# Side-chain swaps in a nanobody against an archaeal MoaD family protein

A phenylalanine sits just after two consecutive aspartates in a loop of the target, an archaeal MoaD family protein. It places a hydrophobic ring beside a patch of negative charge, and nearby helices add glutamates and tyrosines. The binder is a nanobody, whose three variable loops are CDR1, CDR2 and CDR3.

Target sequence: MVRVKLFANFREIAGTRELEIDAESVEELLKKLEESYPEFSRLYEYAIVMVNGRSVDDFSVRLEKNDVVALLPPVSGG

Starting nanobody: QVQLVESGGGLVQAGGSLRLSCAASGSTFFFFYKGWYRQAPGKQRELVAAIRGFGPADYADSVKGRFTLSRDNAKNTVYLQMNSLKPEDTAVYYCNVRRGNSYWGQGTQVTVSS

Predicted structure:
């Protein structure tokens, strides 16, 4: 199981701050979340995705048991 | 720097088909919005088809049933299959992808002769 931390609008839509999911890659994880929460699709365009505290842009990145994936809004400051 | 390479345009007779491709140069950066726009001479650029997230593609009414948008994430590429082409489909077709910023290709000419 991969642990998922949901922030801001992701949290509001899902109604929870955390959940667990079986996924072997970031791409698979995001797809499964969109199946459960269709409104996530409009957030993904601007989202920051972090794996174990590091931002990732390549979503083919493999996930392992107990990895932590965080979905955050874009950095405010502009 | 993200660069988009469009290909597949050309001259085709009415009723024919073309497949447009748009590939992000050298990057595995994933774009959650991928779309095709077109602009005919003297007209405003208009949306043809777009995919957001992992959902189904949206199409302009004028192309529904004839055009199909698809994606290949492994090749970081988006395709537009254009069937049953009409002279009014003649335009420069532009790829647009978004992930925070919006990125545009240089365009590929599609010309449909009667």
């Amino acid at each position: 199981m991969v642990r998922v931390k949901l922030f801001a609008n992701f949290r509001e839509i899902a109604g929870t701050r955390e959940l667990e999911i079986d996924a072997e890659s970031v791409e698979e994880l995001l797809k499964k979340l969109e199946e459960s929460y269709p409104e996530f699709s409009r957030l993904y365009e601007y989202a920051i995705v972090m794996v174990n505290g590091r931002s990732v842009d390549d979503f083919s990145v493999r996930l392992e048991k107990n990895d932590v994936v965080a979905l955050l809004p874009p950095v405010s400051g502009g | 720097q993200v660069q988009l390479v469009e290909s597949g345009g050309g001259l085709v007779q009415a009723g024919g088909s073309l497949r447009l491709s748009c590939a992000a140069s050298g990057s595995t950066f994933f774009f959650f919005y991928k779309g095709w726009y077109r602009q005919a001479p003297g007209k405003q650029r208009e949306l043809v088809a777009a995919i957001r997230g992992f959902g189904p593609a949206d199409y302009a009414d004028s192309v529904k049933g004839r055009f199909t948008l698809s994606r290949d994430n492994a090749k970081n590429t988006v395709y537009l299959q254009m069937n049953s082409l009409k002279p009014e489909d003649t335009a420069v077709y532009y790829c647009n992808v978004r992930r925070g910023n919006s990125y545009w290709g240089q365009g590929t000419q599609v010309t449909v002769s009667s």

Every structure and binding outcome described here is computed, and none is measured. Residues are numbered sequentially along each chain, without an antibody numbering scheme. Each trial makes one or more swaps in the reference, meaning the best design so far. The first reference is the starting nanobody, which has no reliable predicted position on the target.

## Trial 1: G53A and G55S

Two CDR2 glycines become alanine and serine. Neither has assignable contacts, because the reference is not securely docked. Compared with the reference, the variant is predicted to bind worse.

Its placement is also uncertain. Glycine permits backbone angles that other residues disfavor, so the loop may need that freedom at one or both positions. The starting design remains the reference.

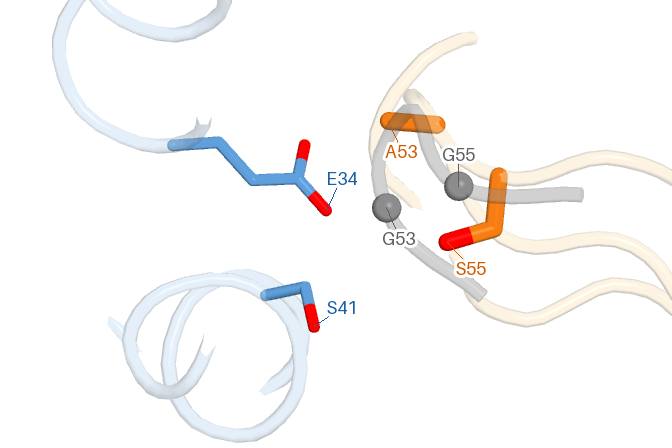
Binder swaps G53A and G55S near target E34 and S41, with old side chains in gray, new ones in orange and target residues in blue. Dashes in these pictures mark polar contacts in a single prediction; the text goes by what most predictions agree on, which may be fewer bonds.

## Trial 2: G100S

Serine replaces CDR3 glycine 100, which has no established partner. The predicted outcome for engagement of the target is a loss.

The added hydroxyl could form hydrogen bonds, but no dependable complex emerges to explain the result. The swap is dropped.

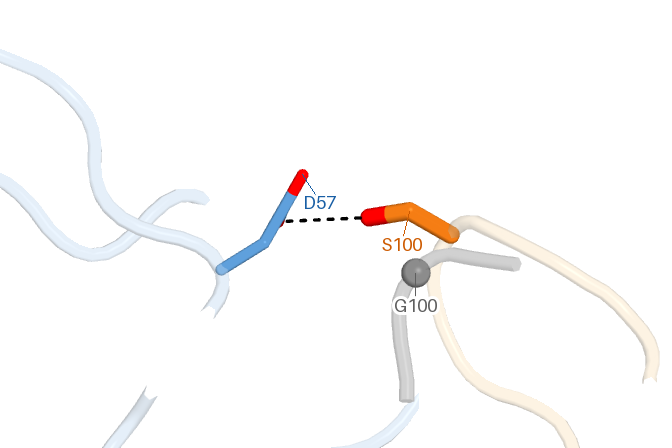
Binder swap G100S near target D57, with the old binder laid onto the new pose.

## Trial 3: R98G

Binder R98, also in CDR3 and without known contacts, loses its whole side chain. Introduced into the binder, R98G gives a compromised predicted affinity.

The docking stays unresolved. Removing a positive charge may be unfavorable against an acidic target, and glycine may loosen the loop. The reference keeps R98.

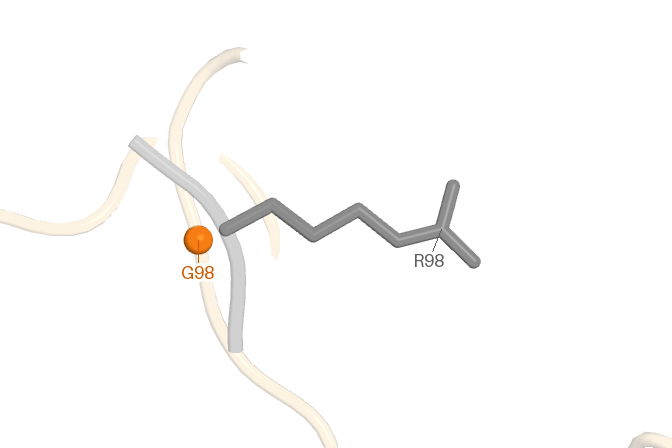
Binder swap R98G, with the old binder laid onto the new pose and no target residue close enough to be drawn.

## Trial 4: F30Y

In CDR1, F30Y adds a hydroxyl to a ring whose partners cannot yet be assigned. The swap is expected to make the nanobody bind worse.

The tyrosine has no trustworthy contacts either, so the cause is unclear. It is not retained.

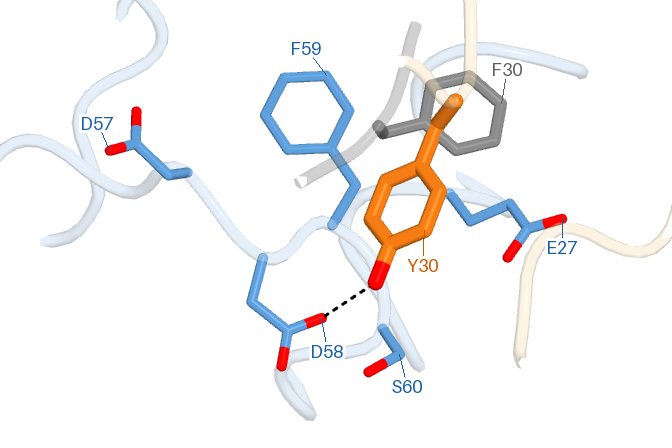
Binder swap F30Y beside target E27, D57, D58, F59 and S60.

## Trial 5: R52I

A branched hydrocarbon replaces the charged side chain of CDR2 R52, again with no defined contacts to start from. The modelled consequence is weakened binding.

No convincing pose appears. As at position 98, the loss of positive charge is a possible cause, and the arginine stays.

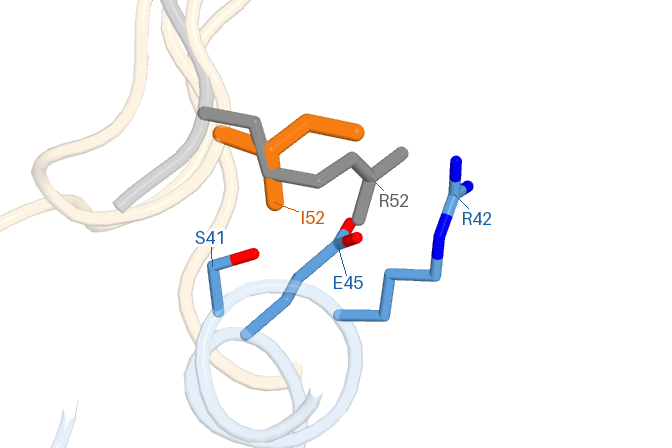
Binder swap R52I near target S41, R42 and E45.

## Trial 6: F54M

CDR2 F54, whose surroundings in the complex are undetermined, becomes methionine. Against the reference, predicted binding is worse.

The variant also fails to settle on the target. A flexible chain may be a poor substitute for a broad, rigid ring here. The starting design is still the reference.

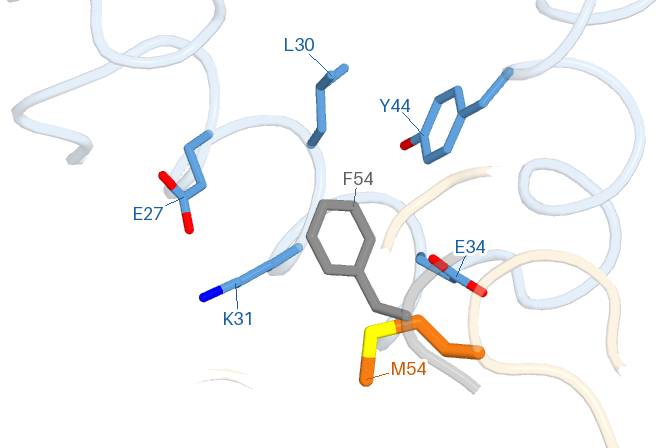
Binder swap F54M among target E27, L30, K31, E34 and Y44.

## Trial 7: T28N, F29Q and G100R

Two CDR1 positions take amide side chains, and CDR3 gains an arginine. None of the old residues has a defined contact. For engagement of the target, the computed outcome is an improvement.

A credible pose now appears. Binder N28 rests against target D58, and binder Q29 grazes target D57. Binder R100 lies against target Y46 and makes a main-chain hydrogen bond with the backbone of target E45. Polar and positive groups plausibly suit this acidic surface, although the gain cannot be assigned to one swap. All three enter the reference.

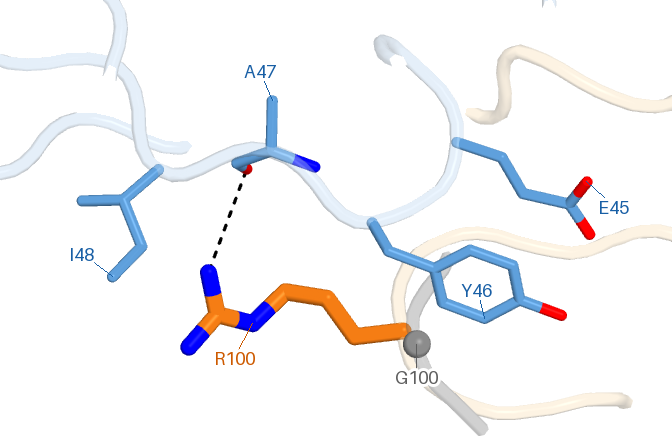
Binder swap G100R beside target E45, Y46, A47 and I48.

## Trial 8: F32M

Methionine replaces CDR1 F32, whose ring contacts target L30, Y44, E45 and F59. With F32M introduced, the predicted affinity is improved.

M32 keeps Y44, E45 and F59 but no longer reaches L30. Elsewhere, binder Y33 comes against target E45 as binder R98 eases away, and binder R100 gains a salt bridge to target D57. The slimmer, more adaptable side chain probably lets the neighboring loops seat better. This gain belongs to a single swap, and M32 is carried forward.

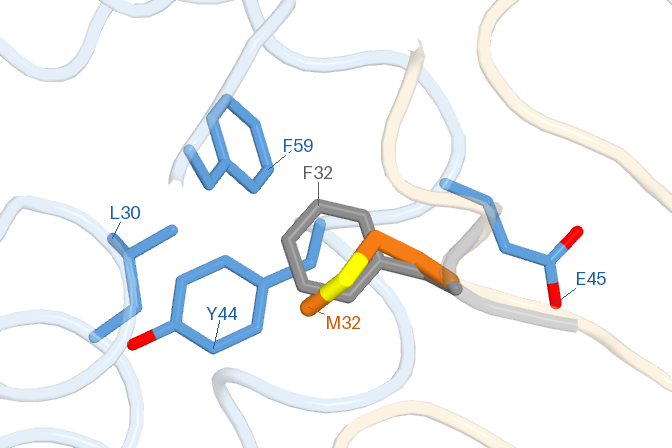
Binder swap F32M among target L30, Y44, E45 and F59.

## Trial 9: R52I, R98I and R99L

Three binder arginines become aliphatic. R52 forms a salt bridge with target E45, while R98 only brushes E45 and Y46. R99 pairs with target D57 and hydrogen-bonds to the backbone of A47. Together, the swaps are predicted to make the nanobody bind far worse.

The defined pose disappears. Stripping this much positive charge from a surface that faces carboxylates is a likely cause, but the separate costs are unknown. The reference is unchanged.

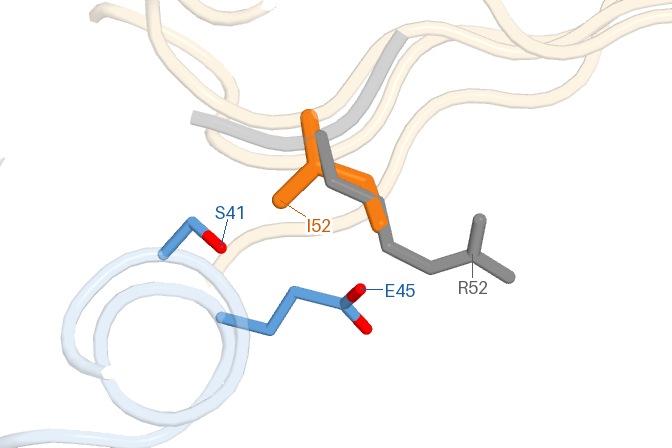
Binder swap R52I near target S41 and E45, with the variant laid onto the earlier design's pose.

## Trial 10: F30R and R99L

CDR1 gains an arginine while CDR3 gives one up. Binder F30 touches target E27 and F59 and shares a backbone hydrogen bond with D57. Binder R99 engages target D57 and the A47 backbone. The predicted consequence is greatly strengthened binding.

R30 keeps the backbone bond and the F59 contact, leaves E27, and adds packing and a salt bridge with target D58. L99 nestles against target E45, D57 and F59. Binder R100, already paired with D57, now lies against target A47 and takes over the bond to its backbone.

A reasonable inference is that leucine supplies hydrophobic cover near F59 while its neighbor does the polar work. Neither swap is isolated, but R99L is evidently tolerable here, which points toward the other swaps or the combination in trial 9. Both swaps join the reference.

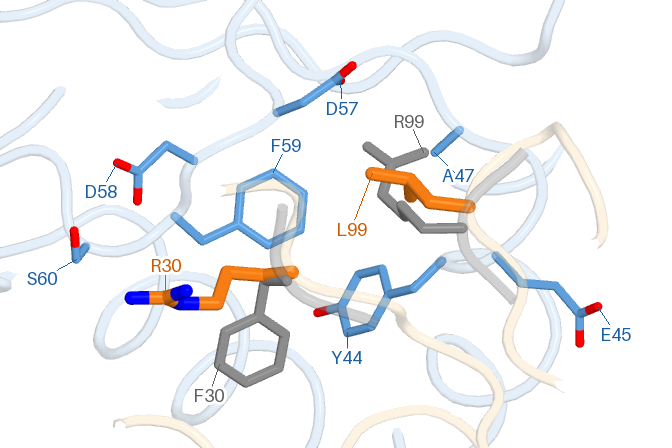
Binder swaps R99L and F30R with target Y44, E45, A47, D57, D58, F59 and S60.

## Trial 11: Q29F, L99R and R100G

These swaps restore three starting residues. Binder Q29 contacts target D57, L99 covers target E45, D57 and F59, and R100 links the target's E45–A47 stretch to D57. Relative to the reference, the variant is predicted to bind far worse.

It can no longer be placed reliably. An arginine at 99 apparently cannot stand in for the leucine–arginine pair, although the phenylalanine at 29 may share the blame. The reversions are discarded.

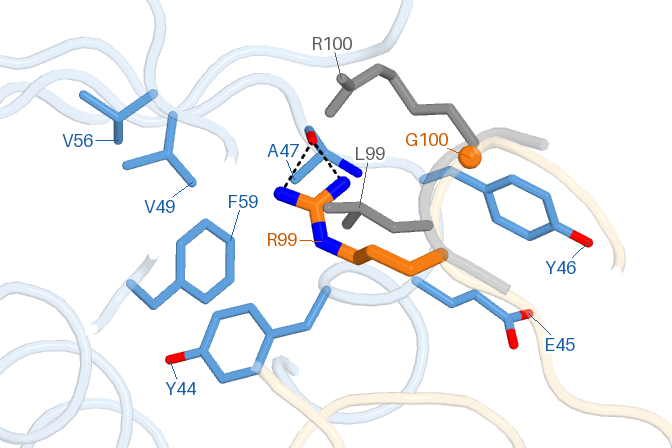
Binder swaps L99R and R100G with target Y44, E45, Y46, A47, V49, V56 and F59.

## Trial 12: F54Y and R100K

Both swaps are conservative. Binder F54 lies among target E27, L30, K31, E34 and Y44, with a backbone hydrogen bond to E34. Binder R100 engages target E45, Y46, A47 and D57. The expected outcome for target engagement is a large loss.

Y54 reproduces the phenylalanine's contacts. K100 keeps the E45 backbone bond and the D57 salt bridge, but loses the packing against Y46 and A47 and the bond to the A47 backbone. This suggests that arginine's flat guanidinium, with its several hydrogen-bond donors, offers more than charge. A cost from the tyrosine hydroxyl cannot be excluded, and neither swap is kept.

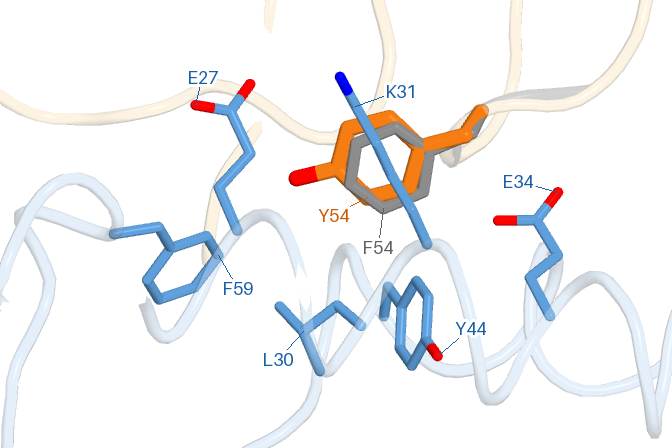
Binder swap F54Y among target E27, L30, K31, E34, Y44 and F59.

## Trial 13: R30Y, Y33N and G55W

Binder R30 contacts target D57, D58 and F59, binder Y33 leans on target E45, and the backbone of binder G55 hydrogen-bonds to target E34. Introduced together, tyrosine, asparagine and tryptophan at these positions give a severely compromised predicted affinity.

Y30 retains D57 and F59 and reaches E27, but gives up D58. N33 adds a hydrogen bond to target E45. W55 hydrogen-bonds to target E34 and S41 and presses against P38 and S41. Binder R98 gains target Y46, while binder R52 loses R42 and binder R100 loses its packing with A47.

These contacts do not readily explain so large a drop, though a bulky residue replacing glycine may strain CDR2. The reference stands.

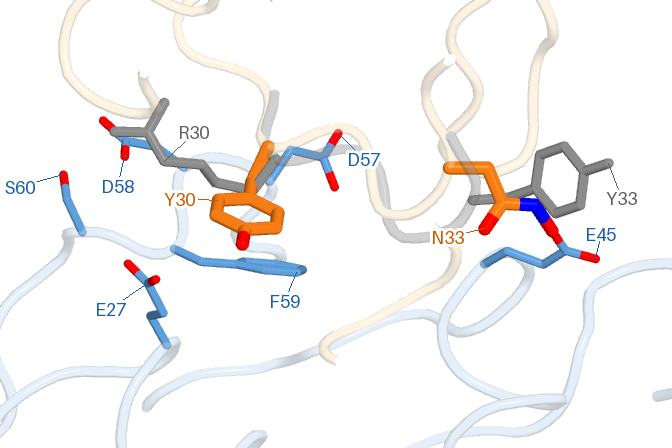
Binder swaps R30Y and Y33N with target E27, E45, D57, D58, F59 and S60.

## Trial 14: N28R, Y33R and R52H

In the reference, binder N28 touches target D58, Y33 touches target E45, and R52 now rests against target S41 and R42. The three swaps are predicted to make the nanobody bind much worse.

No dependable pose survives, even though two arginines are introduced where the old residues faced acidic partners. Positive charge therefore seems useful only where the side chain also fits. The responsible swap is unknown, and all are rejected.

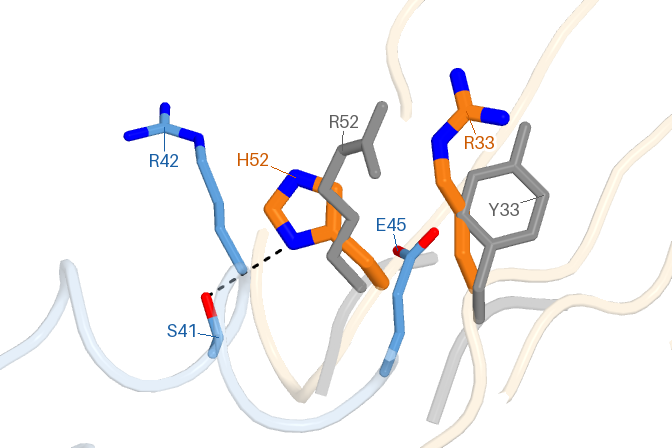
Binder swaps R52H and Y33R near target S41, R42 and E45.

## Trial 15: G55N, R98T and R100K

Binder G55 makes its backbone bond to target E34, and binder R98 now lies against target E45 in a salt bridge. Binder R100 spans target E45, Y46, A47 and D57. The computed consequence of replacing them is sharply weakened binding.

The docking becomes indeterminate. Threonine cannot form the E45 salt bridge, lysine may repeat the losses of trial 12, and asparagine may disturb CDR2. Any of these could contribute, and the reference is retained.

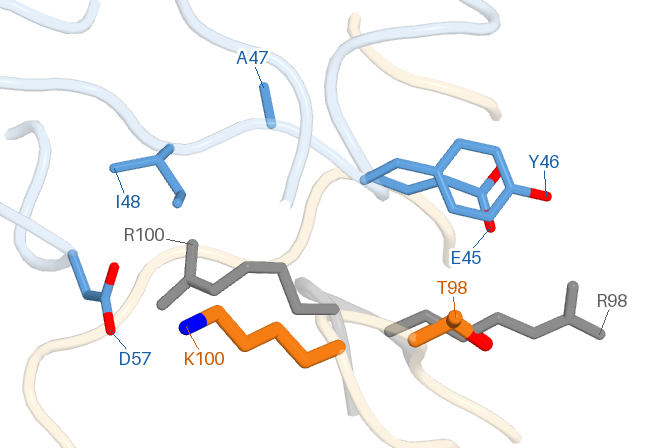
Binder swaps R100K and R98T with target E45, Y46, A47, I48 and D57, the variant laid onto the earlier design's pose.

## Trial 16: R30N and Y33M

Asparagine replaces binder R30, which has a salt bridge to target D58, a backbone bond to D57 and contact with F59. Methionine replaces binder Y33, which touches target E45. Compared with the reference, predicted binding is about equivalent.

N30 loses D58 but keeps the D57 bond and F59 contact, adding a hydrogen bond to the F59 backbone. M33 still meets E45. Binder R98 gains target Y46, and binder R52 loses target R42. The D58 salt bridge and the ring at 33 thus appear replaceable, at least together. Without a clear gain, the reference stays.

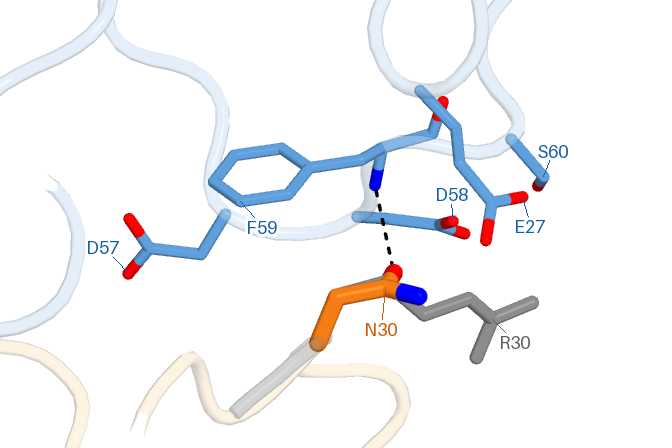
Binder swap R30N beside target E27, D57, D58, F59 and S60.

## Trial 17: G53Q

Glutamine replaces binder G53, which only skims target E34, S41 and Y44. The predicted outcome for engagement of the target is a large loss.

The variant has no secure pose. The glycine's faint contacts may mark a space too tight for a side chain, or its backbone freedom may help position binder F54. Either reading agrees with trial 1. The swap is dropped.

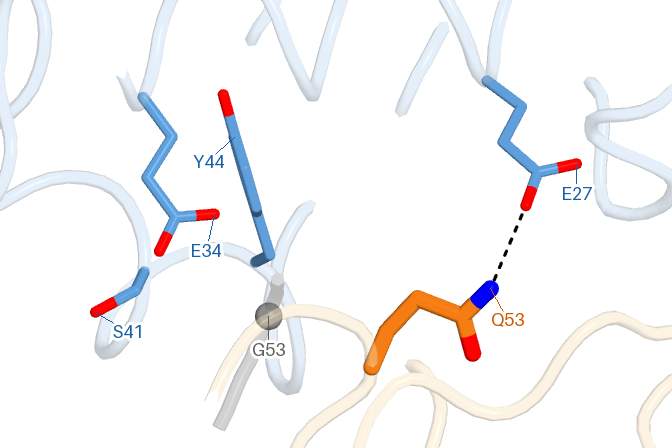
Binder swap G53Q near target E27, E34, S41 and Y44.

## What this target wants from a binder

The best design overall comes from trial 10 and carries T28N, F29Q, F30R, F32M, R99L and G100R. It is predicted to bind far better than the starting nanobody, with a confidently modelled interface.

Final nanobody: QVQLVESGGGLVQAGGSLRLSCAASGSNQRFMYKGWYRQAPGKQRELVAAIRGFGPADYADSVKGRFTLSRDNAKNTVYLQMNSLKPEDTAVYYCNVRLRNSYWGQGTQVTVSS

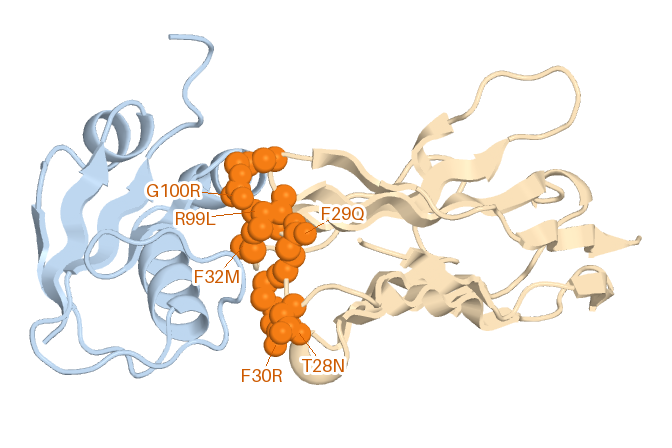
The whole final complex, with the target in pale blue, the binder in pale orange and side chains that differ from the start as orange spheres.

The predictions favor a binder that covers target F59 and Y44 with hydrophobic groups while pairing with E45 and D57. In CDR3, they favor arginine at 98 for target E45, leucine at 99 beside target F59, and arginine at 100 to reach both D57 and the A47 backbone. Much of this evidence comes from combined swaps.

In CDR1, methionine is preferred to phenylalanine at 32. Amides at 28 and 29 sit against the target's aspartates. Position 30 bonds through its backbone to target D57 and accepts arginine or, alongside M33, asparagine. In CDR2, the predictions favor R52 and a phenylalanine at 54, flanked by glycines and lying against the target's E27–E34 helical face and Y44. Framework N73 adds a hydrogen bond to target E27.

The changes to avoid, by these predictions, are side chains at binder positions 53 and 55, loss of arginine at 52 or 98, and lysine as a stand-in for R100. Neither extra positive charge nor extra contacts guarantee better predicted binding to this acidic site.